# Fitting an antibody to a Rho termination factor N-terminal domain-containing protein

A surface that mixes charged side chains with prolines, leucines and aromatic rings poses a chemical problem: a binder must cover the nonpolar patches without stripping water from charges that then find no partner. The site considered here, on a Rho termination factor N-terminal domain-containing protein from Hyphomicrobiales, is such a surface.

Target sequence: MSRYTVEITNGTATDAQGTIGYDPPLRTFFLQGFPHPKTDECALWFGTFLEEFLTLESIIKTARAQGYEVRGLKREMILAMLNEAGPPHPPSLGERLGIVR

Starting antibody Fv: VH: EVQLVESGGGLVQPGGSLRLSCAASGFTIRKYIMHWVRQAPGKGLEWVAYIVVAIGNAYYADSVKGRFTISADTSKNTAYLQMNSLRAEDTAVYYCARSPLDLRYYGRAIDYWGQGTLVTVSS VL: DIQMTQSPSSLSASVGDRVTITCRASQSRFSKLAWYQQKPGKAPKLLIYSTTRLQSGVPSRFSGSRSGTDFTLTISSLQPEDFATYYCQQDDYSVTLTFGQGTKVEIK

Predicted starting complex, target first:
Amino acid sequence: MSRYTVEITNGTATDAQGTIGYDPPLRTFFLQGFPHPKTDECALWFGTFLEEFLTLESIIKTARAQGYEVRGLKREMILAMLNEAGPPHPPSLGERLGIVR
Amino acid sequence: EVQLVESGGGLVQPGGSLRLSCAASGFTIRKYIMHWVRQAPGKGLEWVAYIVVAIGNAYYADSVKGRFTISADTSKNTAYLQMNSLRAEDTAVYYCARSPLDLRYYGRAIDYWGQGTLVTVSS
Amino acid sequence: DIQMTQSPSSLSASVGDRVTITCRASQSRFSKLAWYQQKPGKAPKLLIYSTTRLQSGVPSRFSGSRSGTDFTLTISSLQPEDFATYYCQQDDYSVTLTFGQGTKVEIK
């Protein structure tokens, strides 16, 4: 599992310790930021469902659509995540059968 | 309602093999992460393996890698643990367990456990 | 990966006592923690998930909290059925799961 520290801004605040990565168990890119100091809740947490974000572009676009900008994505981070994701996979059996989202 | 029933435990010699089964009812395992967690007599809980059933990806604790294989048969709604090259330190109660496939809400918390099946590895 | 220290390893308490059990984790900023209760000869039972959330059917005298790397299970007024061993479990979204060593709560 790859995890990289990135900067995430929502226009008024910045989380300099945000996390982007690839989760092989769920076959999804994930993005985390703005955690609550006393709980495990995050204002930003994408990539929590099976195959939710199959491409890095899709999770960045979704974050941007919700007002979050990700900064500090370096070439070596991108290549490492893409290598871990591997070649495109066919949809899972669960997805093809409509059992899993 | 939700039930997990383990079977296949027993006495086996070192170097032997055993296959555990976990029959699930009240839910479909395809929508879950299925786990095996073990507990040696008088000891704490040790995670052994899990499988993301919908895609078949399996992950193992270092102590069992290369010796144990977790699998699932969705048509029988059953998970399995194939245990090879058994050692005395594998002696434990083996629990089948599940986690919801919603990391935001549950993480990988285990919301249901089976009753366990005892595996004894002894000469 | 995650190194967890659960404390105390055992404690003795009377019915009605406030009991506090702590898990200290090696840090992950986005980790979740679950608490389990296990009675002798029985499977573990989920009490708390996502650090603070009470599982359905669990009495409200159980609560979870977090301060930095310290995670706490509190039983506000210990009942006779609460004498058991308690385990924490951290998930930092690595591919593995880790349980604490356990805390045995005994009647005094």
């Amino acid at each position: 599992m790859s995890r990289y520290t990135v900067e995430i801004t929502n226009g008024t605040a910045t989380d300099a310790q945000g996390t982007i990565g690839y989760d092989p168990p769920l076959r999804t890119f994930f993005l985390q930021g703005f955690p609550h100091p006393k709980t495990d809740e995050c204002a930003l947490w994408f990539g929590t469902f099976l195959e939710e974000f199959l491409t890095l572009e899709s999770i960045i676009k979704t974050a941007r659509a919700q007002g979050y900008e990700v900064r500090g994505l370096k070439r070596e981070m991108i290549l490492a995540m893409l290598n871990e994701a591997g070649p495109p996979h066919p949809p899972s059996l669960g997805e093809r059968l409509g059992i899993v989202r | 309602e939700v039930q997990l029933v383990e079977s296949g435990g027993g006495l086996v010699q070192p170097g032997g093999s055993l296959r555990l089964s976990c029959a699930a009812s009240g839910f479909t395992i395809r929508k879950y992460i299925m786990h095996w967690v073990r507990q040696a007599p008088g000891k704490g809980l040790e995670w052994v393996a899990y499988i993301v059933v919908a895609i078949g990806n399996a992950y193992y604790a270092d102590s069992v890698k290369g010796r144990f294989t977790i699998s699932a048969d969705t048509s029988k709604n059953t998970a399995y643990l194939q245990m090879n090259s058994l050692r005395a330190e594998d002696t434990a109660v083996y629990y089948c367990a599940r986690s919801p496939l919603d990391l935001r809400y549950y993480g990988r918390a285990i919301d249901y456990w089976g009753q366990g099946t005892l595996v004894t590895v002894s000469s | 990966d995650i190194q967890m220290t659960q404390s105390p390893s055992s404690l003795s308490a009377s019915v009605g006592d406030r009991v506090t059990i702590t898990c200290r984790a090696s840090q992950s900023r986005f980790s979740k923690l679950a608490w389990y209760q296990q009675k002798p000869g029985k499977a573990p039972k989920l009490l708390i998930y996502s650090t603070t959330r009470l599982q359905s059917g669990v009495p409200s005298r159980f609560s979870g909290s977090r301060s930095g790397t310290d995670f706490t299970l509190t039983i506000s007024s210990l009942q006779p059925e609460d004498f058991a061993t308690y385990y924490c479990q951290q998930d930092d979204y690595s591919v593995t799961l880790t349980f604490g060593q356990g805390t045995k709560v005994e009647i005094k």

All structures and binding changes come from a model's prediction and assessment of each interface, not from measurement. The prefixes H: and L: mark the antibody's heavy and light chains, and residues without a prefix belong to the target. Numbering runs sequentially along each chain and follows no antibody scheme.

At the start, the heavy chain's binding loops, or CDRs, meet the target around Asp23 to Arg27 and Thr48 to Leu50. The light chain reaches Arg3, Asp15, Pro35 and Asp40, among others. Each mutant is made from the best design so far and compared with it.

## Heavy-chain loops around Phe49 and Arg27

The first mutant, H:Asp102Phe, ranks lower than the starting design and is set aside. The original aspartate, in CDR-H3, rests against target Phe49. Pairing two aromatic rings might seem attractive, but the model cannot place this mutant with confidence, so there are no new contacts to interpret. Either the added bulk or the lost charge could be responsible.

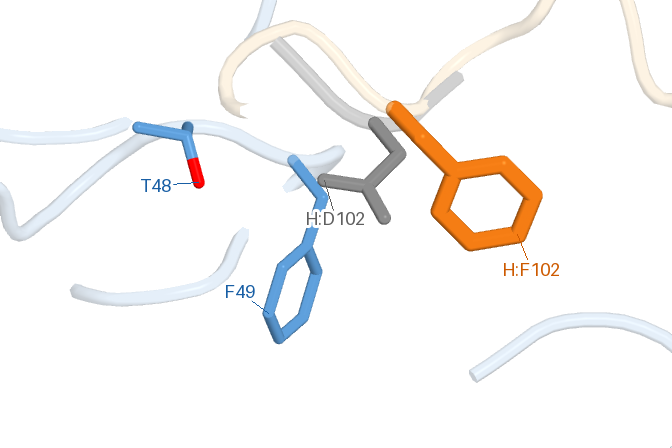
H:Asp102Phe is shown with target Thr48 and Phe49, with the old side chain in gray, the new one in orange and target residues in blue. Dashes in these pictures mark polar contacts in a single prediction; the text goes by what most predictions agree on, which may be fewer bonds.

H:Asn57Asp, in CDR-H2, is expected to enhance affinity, and this mutant becomes the best design so far. The asparagine forms a hydrogen bond to the backbone of target Pro24, whereas the aspartate forms a salt bridge with Arg27. Setting a negative charge beside that arginine, with almost no change in size, plausibly explains the gain. Elsewhere, H:Tyr50 now meets Pro25 and L:Val95 meets Pro24, while L:Tyr93 loses its packing against Trp45.

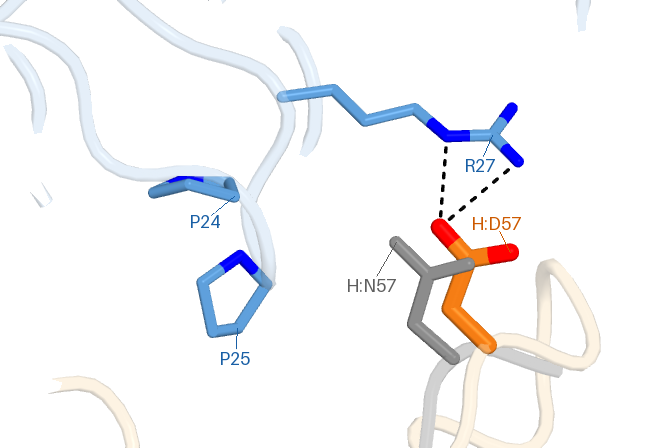
H:Asn57Asp is shown with target Pro24, Pro25 and Arg27.

With H:Ile55Val, in the same loop, predicted affinity stays about the same, so isoleucine remains. Both side chains lie against target Arg27 and Leu50, and in the mutant H:Leu101 also gains contact with Leu26 and Leu50. The extra carbon of isoleucine appears to matter little, since the smaller branched side chain reaches the same partners.

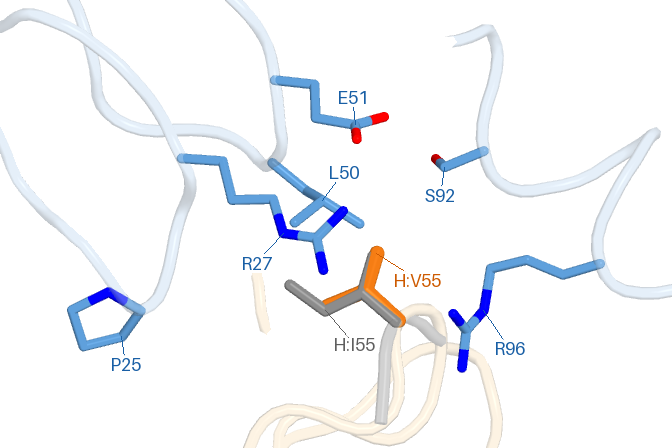
H:Ile55Val appears with target residues including Pro25, Arg27 and Leu50.

Predicted affinity decreases sharply with H:Asp102Asn, and the replacement is dropped. In the best design so far, this CDR-H3 aspartate makes a hydrogen bond to target Thr48; the mutant yields no reliable binding geometry. Asparagine is nearly the same size and can also form hydrogen bonds, so bulk is an unlikely cause. Both it and phenylalanine remove the carboxylate, which suggests that this charged group is what the position needs.

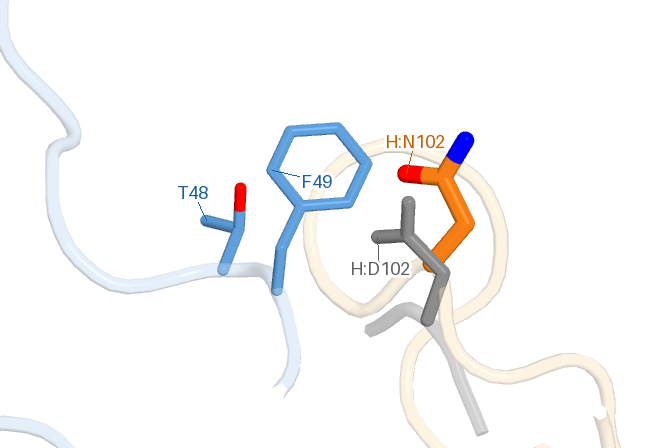
H:Asp102Asn is drawn beside target Thr48 and Phe49.

H:Asp57Glu is expected to reduce affinity, so aspartate stays in CDR-H2. Glutamate preserves the salt bridge to target Arg27, but H:Leu103 loses contact with Trp45 and L:Val95 with Pro24, while L:Tyr93 regains Trp45. Charge alone is evidently not enough. One reading is that fitting a longer side chain into the same ion pair shifts the packing elsewhere.

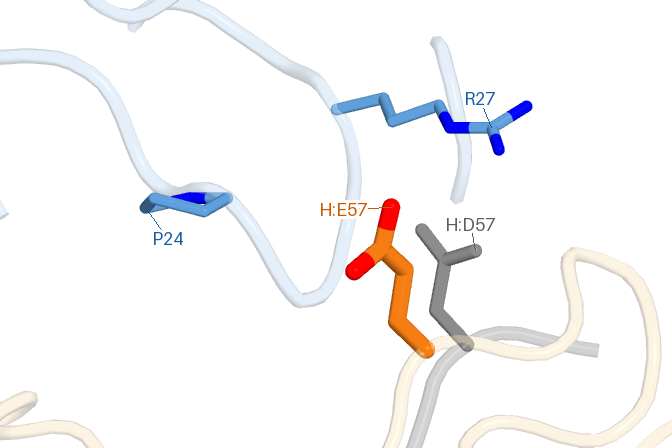
H:Asp57Glu is shown with target Pro24 and Arg27.

## CDR-L2 and the acidic loop

L:Ser50Ala ranks about level with the best design so far and is not adopted. Neither serine nor alanine has a consistent contact with the target, so removing the hydroxyl costs no direct interaction. The neighboring L:Thr51 does lose a hydrogen bond to target Asp40, which suggests that this bond contributes little.

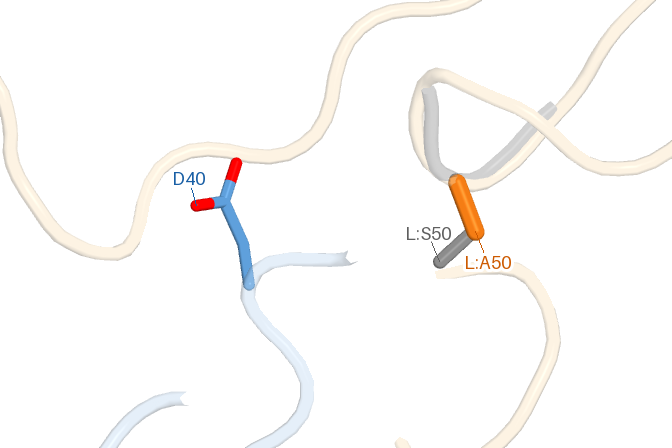
L:Ser50Ala appears with target Asp40.

L:Arg53Gln leaves predicted affinity essentially unchanged, and arginine is retained. Although it forms a salt bridge with target Glu41 in the starting design, by this stage it only grazes that residue. Glutamine finds no lasting partner. A marginal ion pair competes with water and often adds little, which may be why the charge is dispensable here.

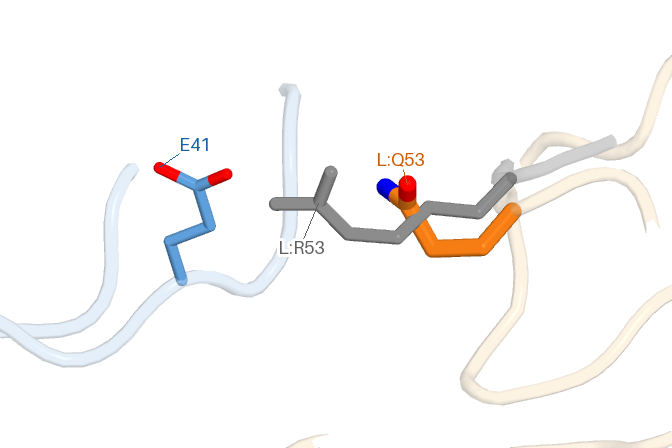
L:Arg53Gln is drawn with target Glu41.

## The proline patch and the surrounding heavy-chain loops

Predicted affinity increases with H:Tyr59Phe, which is carried forward. The CDR-H2 tyrosine sits against target Pro25 alone, while phenylalanine covers both Pro24 and Pro25. Proline rings offer nonpolar faces that suit aromatic side chains, and removing the hydroxyl probably lets the ring settle more fully across the pair. The improvement comes despite the loss of packing between L:Tyr93 and Arg3.

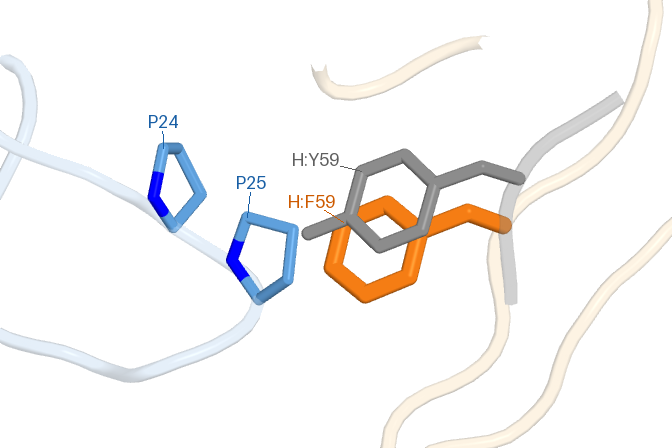
H:Tyr59Phe is shown beside target Pro24 and Pro25.

H:Tyr105Asp, in CDR-H3, ranks higher and joins H:Asp57 and H:Phe59 in the best design so far. Neither the old nor the new side chain touches the target consistently, so direct contacts do not explain the result. Elsewhere, L:Asp92 gains a salt bridge to Arg3, while L:Arg66 loses contact with Asp40 and L:Val95 with Met1. An indirect effect on loop shape or overall charge is possible.

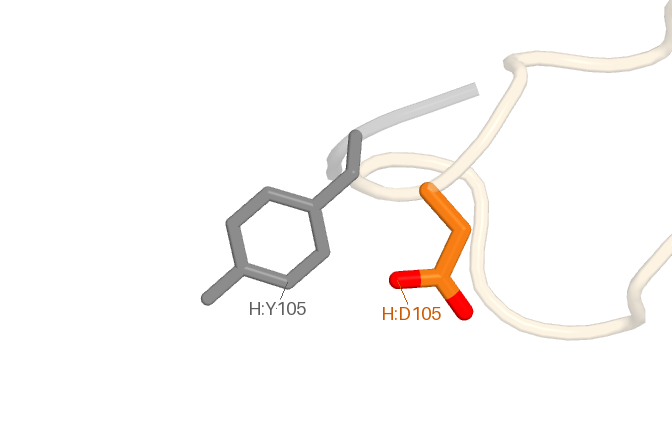
H:Tyr105Asp is shown with no target residue close enough to be drawn.

The CDR-H1 replacement H:Ile33Phe ranks lower and is discarded. Isoleucine has no regular target partner, whereas phenylalanine reaches Leu26, and new contacts appear elsewhere, including a hydrogen bond from H:Asp102 to Thr48. However, L:Tyr93 loses its packing against Asp23 and its hydrogen bond to the Gly47 backbone, and L:Phe30 leaves Gly18. The larger ring may gain its contact at the expense of the wider fit.

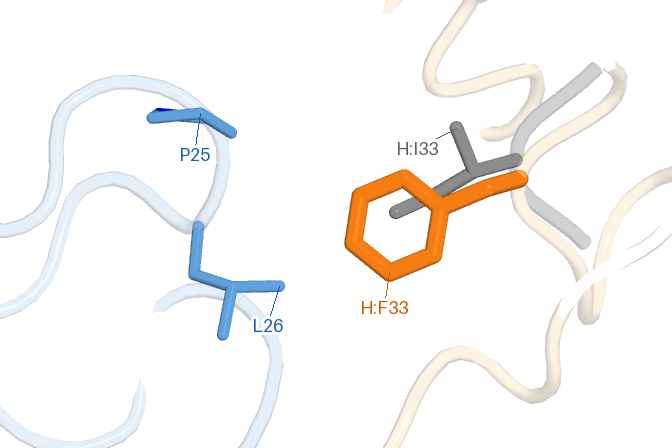
H:Ile33Phe appears with target Pro25 and Leu26.

The reversal H:Phe59Tyr is expected to reduce affinity, so phenylalanine stays. With the hydroxyl restored, the ring touches target Pro25 but no longer Pro24. L:Tyr93 also trades hydrogen bonds with Arg3 and Gly47 for packing against Met1 and Arg3. Finding the same preference in both directions strengthens the inference that covering both prolines is useful.

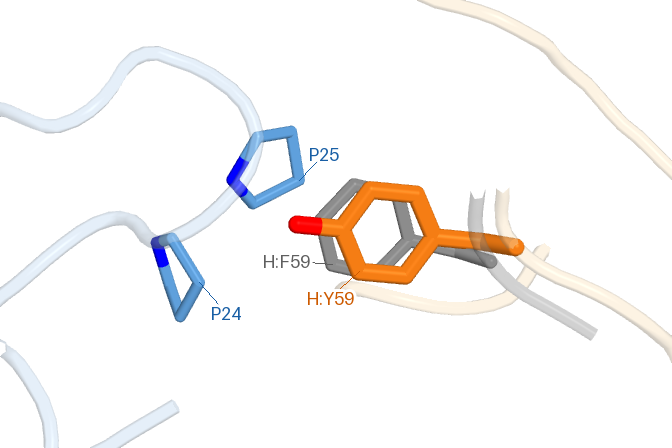
H:Phe59Tyr is drawn with target Pro24 and Pro25.

With another reversal, H:Asp57Asn, predicted affinity decreases, and aspartate is kept. Asparagine replaces the salt bridge with hydrogen bonds to target Arg27 and the backbones of Pro24 and Pro25. Among other shifts, H:Asp102 gains a hydrogen bond to Thr48 and L:Tyr93 loses one to Arg3. Neutral bonds apparently do not make up for the ion pair. Together with the glutamate result, this points to a need for both negative charge and short reach.

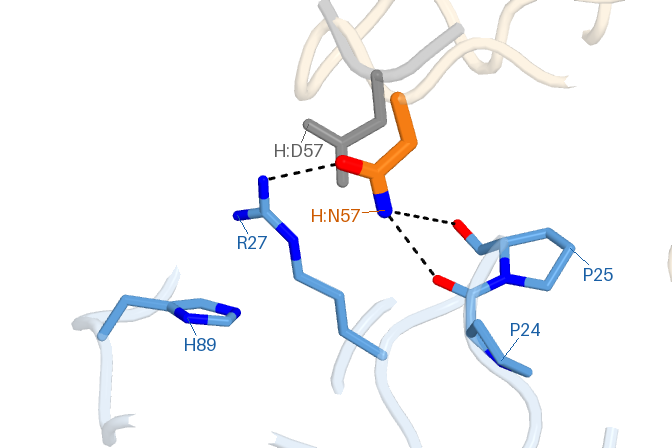
H:Asp57Asn is shown with target residues including Pro24, Pro25 and Arg27.

## Around Trp45, Asp40 and Asp23

H:Gly107Asn makes no appreciable difference to predicted affinity, and glycine remains in CDR-H3. The glycine has no persistent target contact, and asparagine only brushes Trp45. Elsewhere, L:Ser28 gains a hydrogen bond to Arg3 and L:Val95 touches Met1. There seems to be room for a side chain here, but little for an amide to do.

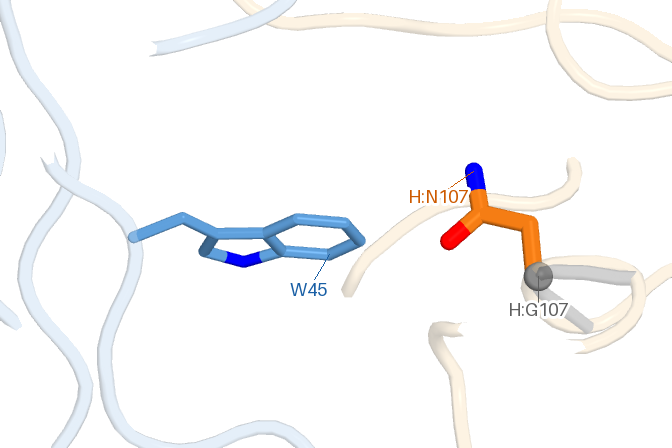
H:Gly107Asn appears beside target Trp45.

L:Tyr93Arg, in CDR-L3, ranks about the same and is not carried forward. Tyrosine lies against target Asp23, Phe30 and Gln32, forms hydrogen bonds with Trp45 and the Gly47 backbone, and bonds to Arg3 through its own backbone. Arginine keeps the Asp23, Phe30 and Gly47 contacts and adds a salt bridge to Asp23. Next door, L:Asp92 exchanges its salt bridge with Arg3 for a backbone hydrogen bond. The gains and losses may roughly cancel.

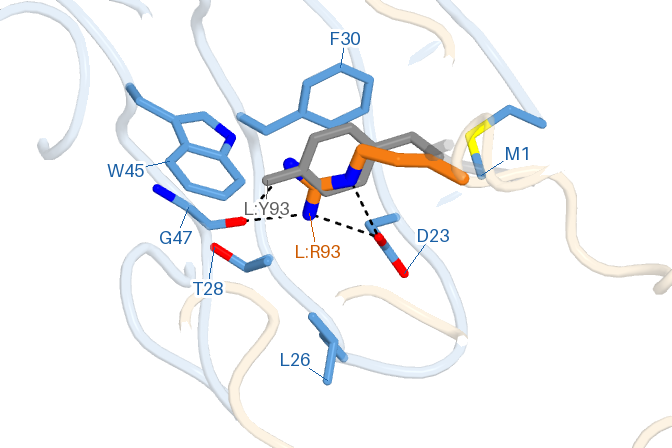
L:Tyr93Arg is drawn with target residues including Asp23, Phe30, Trp45 and Gly47.

L:Thr51Val is expected to reduce affinity greatly, so CDR-L2 keeps its threonine. Threonine only skims target Asp40, and the similarly shaped valine only skims Thr39, so local contacts do not account for so large a drop. Farther away, H:Arg104 loses packing against Trp45, L:Phe30 loses Gly18, and the L:Asp92 salt bridge to Arg3 gives way to a backbone hydrogen bond, although L:Lys32 and L:Arg66 gain contacts. The threonine hydroxyl may help hold the antibody's own loops in shape.

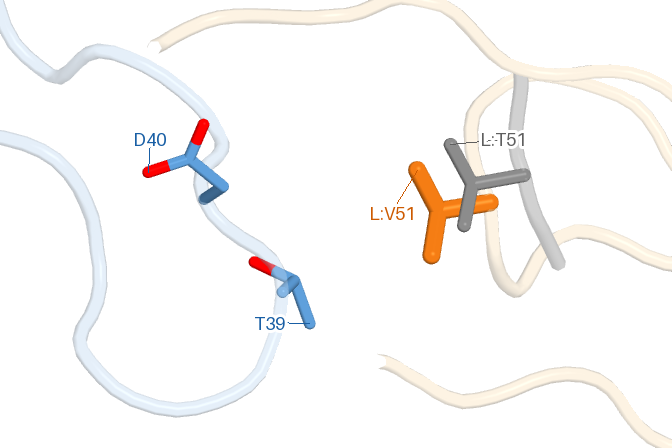
L:Thr51Val is shown with target Thr39 and Asp40.

H:Arg108Leu ranks far lower, and arginine is retained. This CDR-H3 residue forms a salt bridge with target Asp23, while the leucine mutant has no trustworthy modelled placement. Leucine is shorter and uncharged, so a likely explanation is that it leaves an acidic group at the interface without its partner.

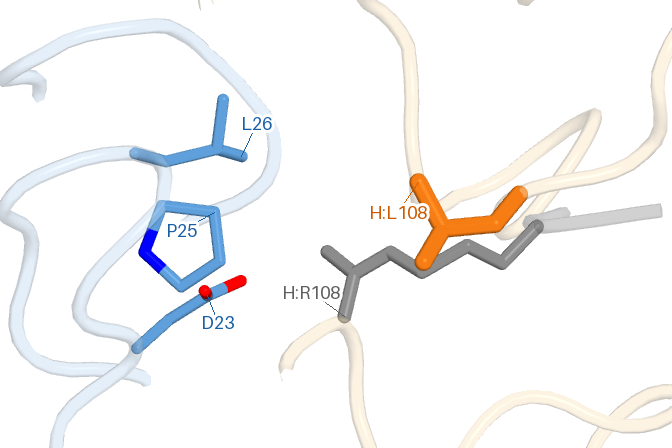
H:Arg108Leu appears with target Asp23, Pro25 and Leu26.

## The interface as a whole

The best design overall carries H:Asn57Asp, H:Tyr59Phe and H:Tyr105Asp. It ranks far higher than the starting design, and its interface is predicted with confidence.

Final sequence: VH: EVQLVESGGGLVQPGGSLRLSCAASGFTIRKYIMHWVRQAPGKGLEWVAYIVVAIGDAFYADSVKGRFTISADTSKNTAYLQMNSLRAEDTAVYYCARSPLDLRDYGRAIDYWGQGTLVTVSS VL: DIQMTQSPSSLSASVGDRVTITCRASQSRFSKLAWYQQKPGKAPKLLIYSTTRLQSGVPSRFSGSRSGTDFTLTISSLQPEDFATYYCQQDDYSVTLTFGQGTKVEIK

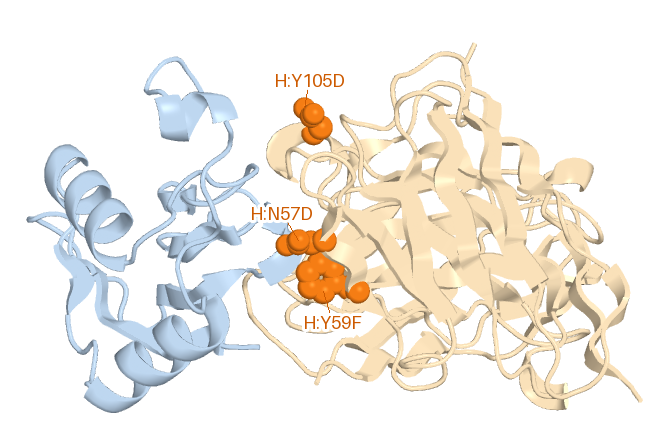
The whole final complex is shown with the target in pale blue, the binder in pale orange and the side chains that differ from the start as orange spheres.

The predictions favor well-placed charges around a closely covered nonpolar patch. That means a short acidic side chain at H:57 facing target Arg27, arginine at H:108 facing Asp23, and aspartate at H:102 near Thr48 and Phe49. Over Pro24 and Pro25, phenylalanine suits H:59 better than tyrosine. Aspartate at H:105 and threonine at L:51 are also preferred, for reasons their direct contacts do not reveal.

The modelled interface also rests on H:Leu103 and H:Arg104 around Trp45 and Thr48, on L:Arg29 paired with Asp15, and on L:Phe30 against the surface around Gly33 and Pro35, though none of these is tested by replacement. There is some freedom at H:55, H:107, L:50, L:53 and L:93, where the one alternative tried at each is tolerated.

The changes to avoid, according to the predictions, are removing the charge at H:57, H:102 or H:108, lengthening the acid at H:57, putting a bulky ring at H:33, and exchanging the hydroxyl at L:51 for a methyl group.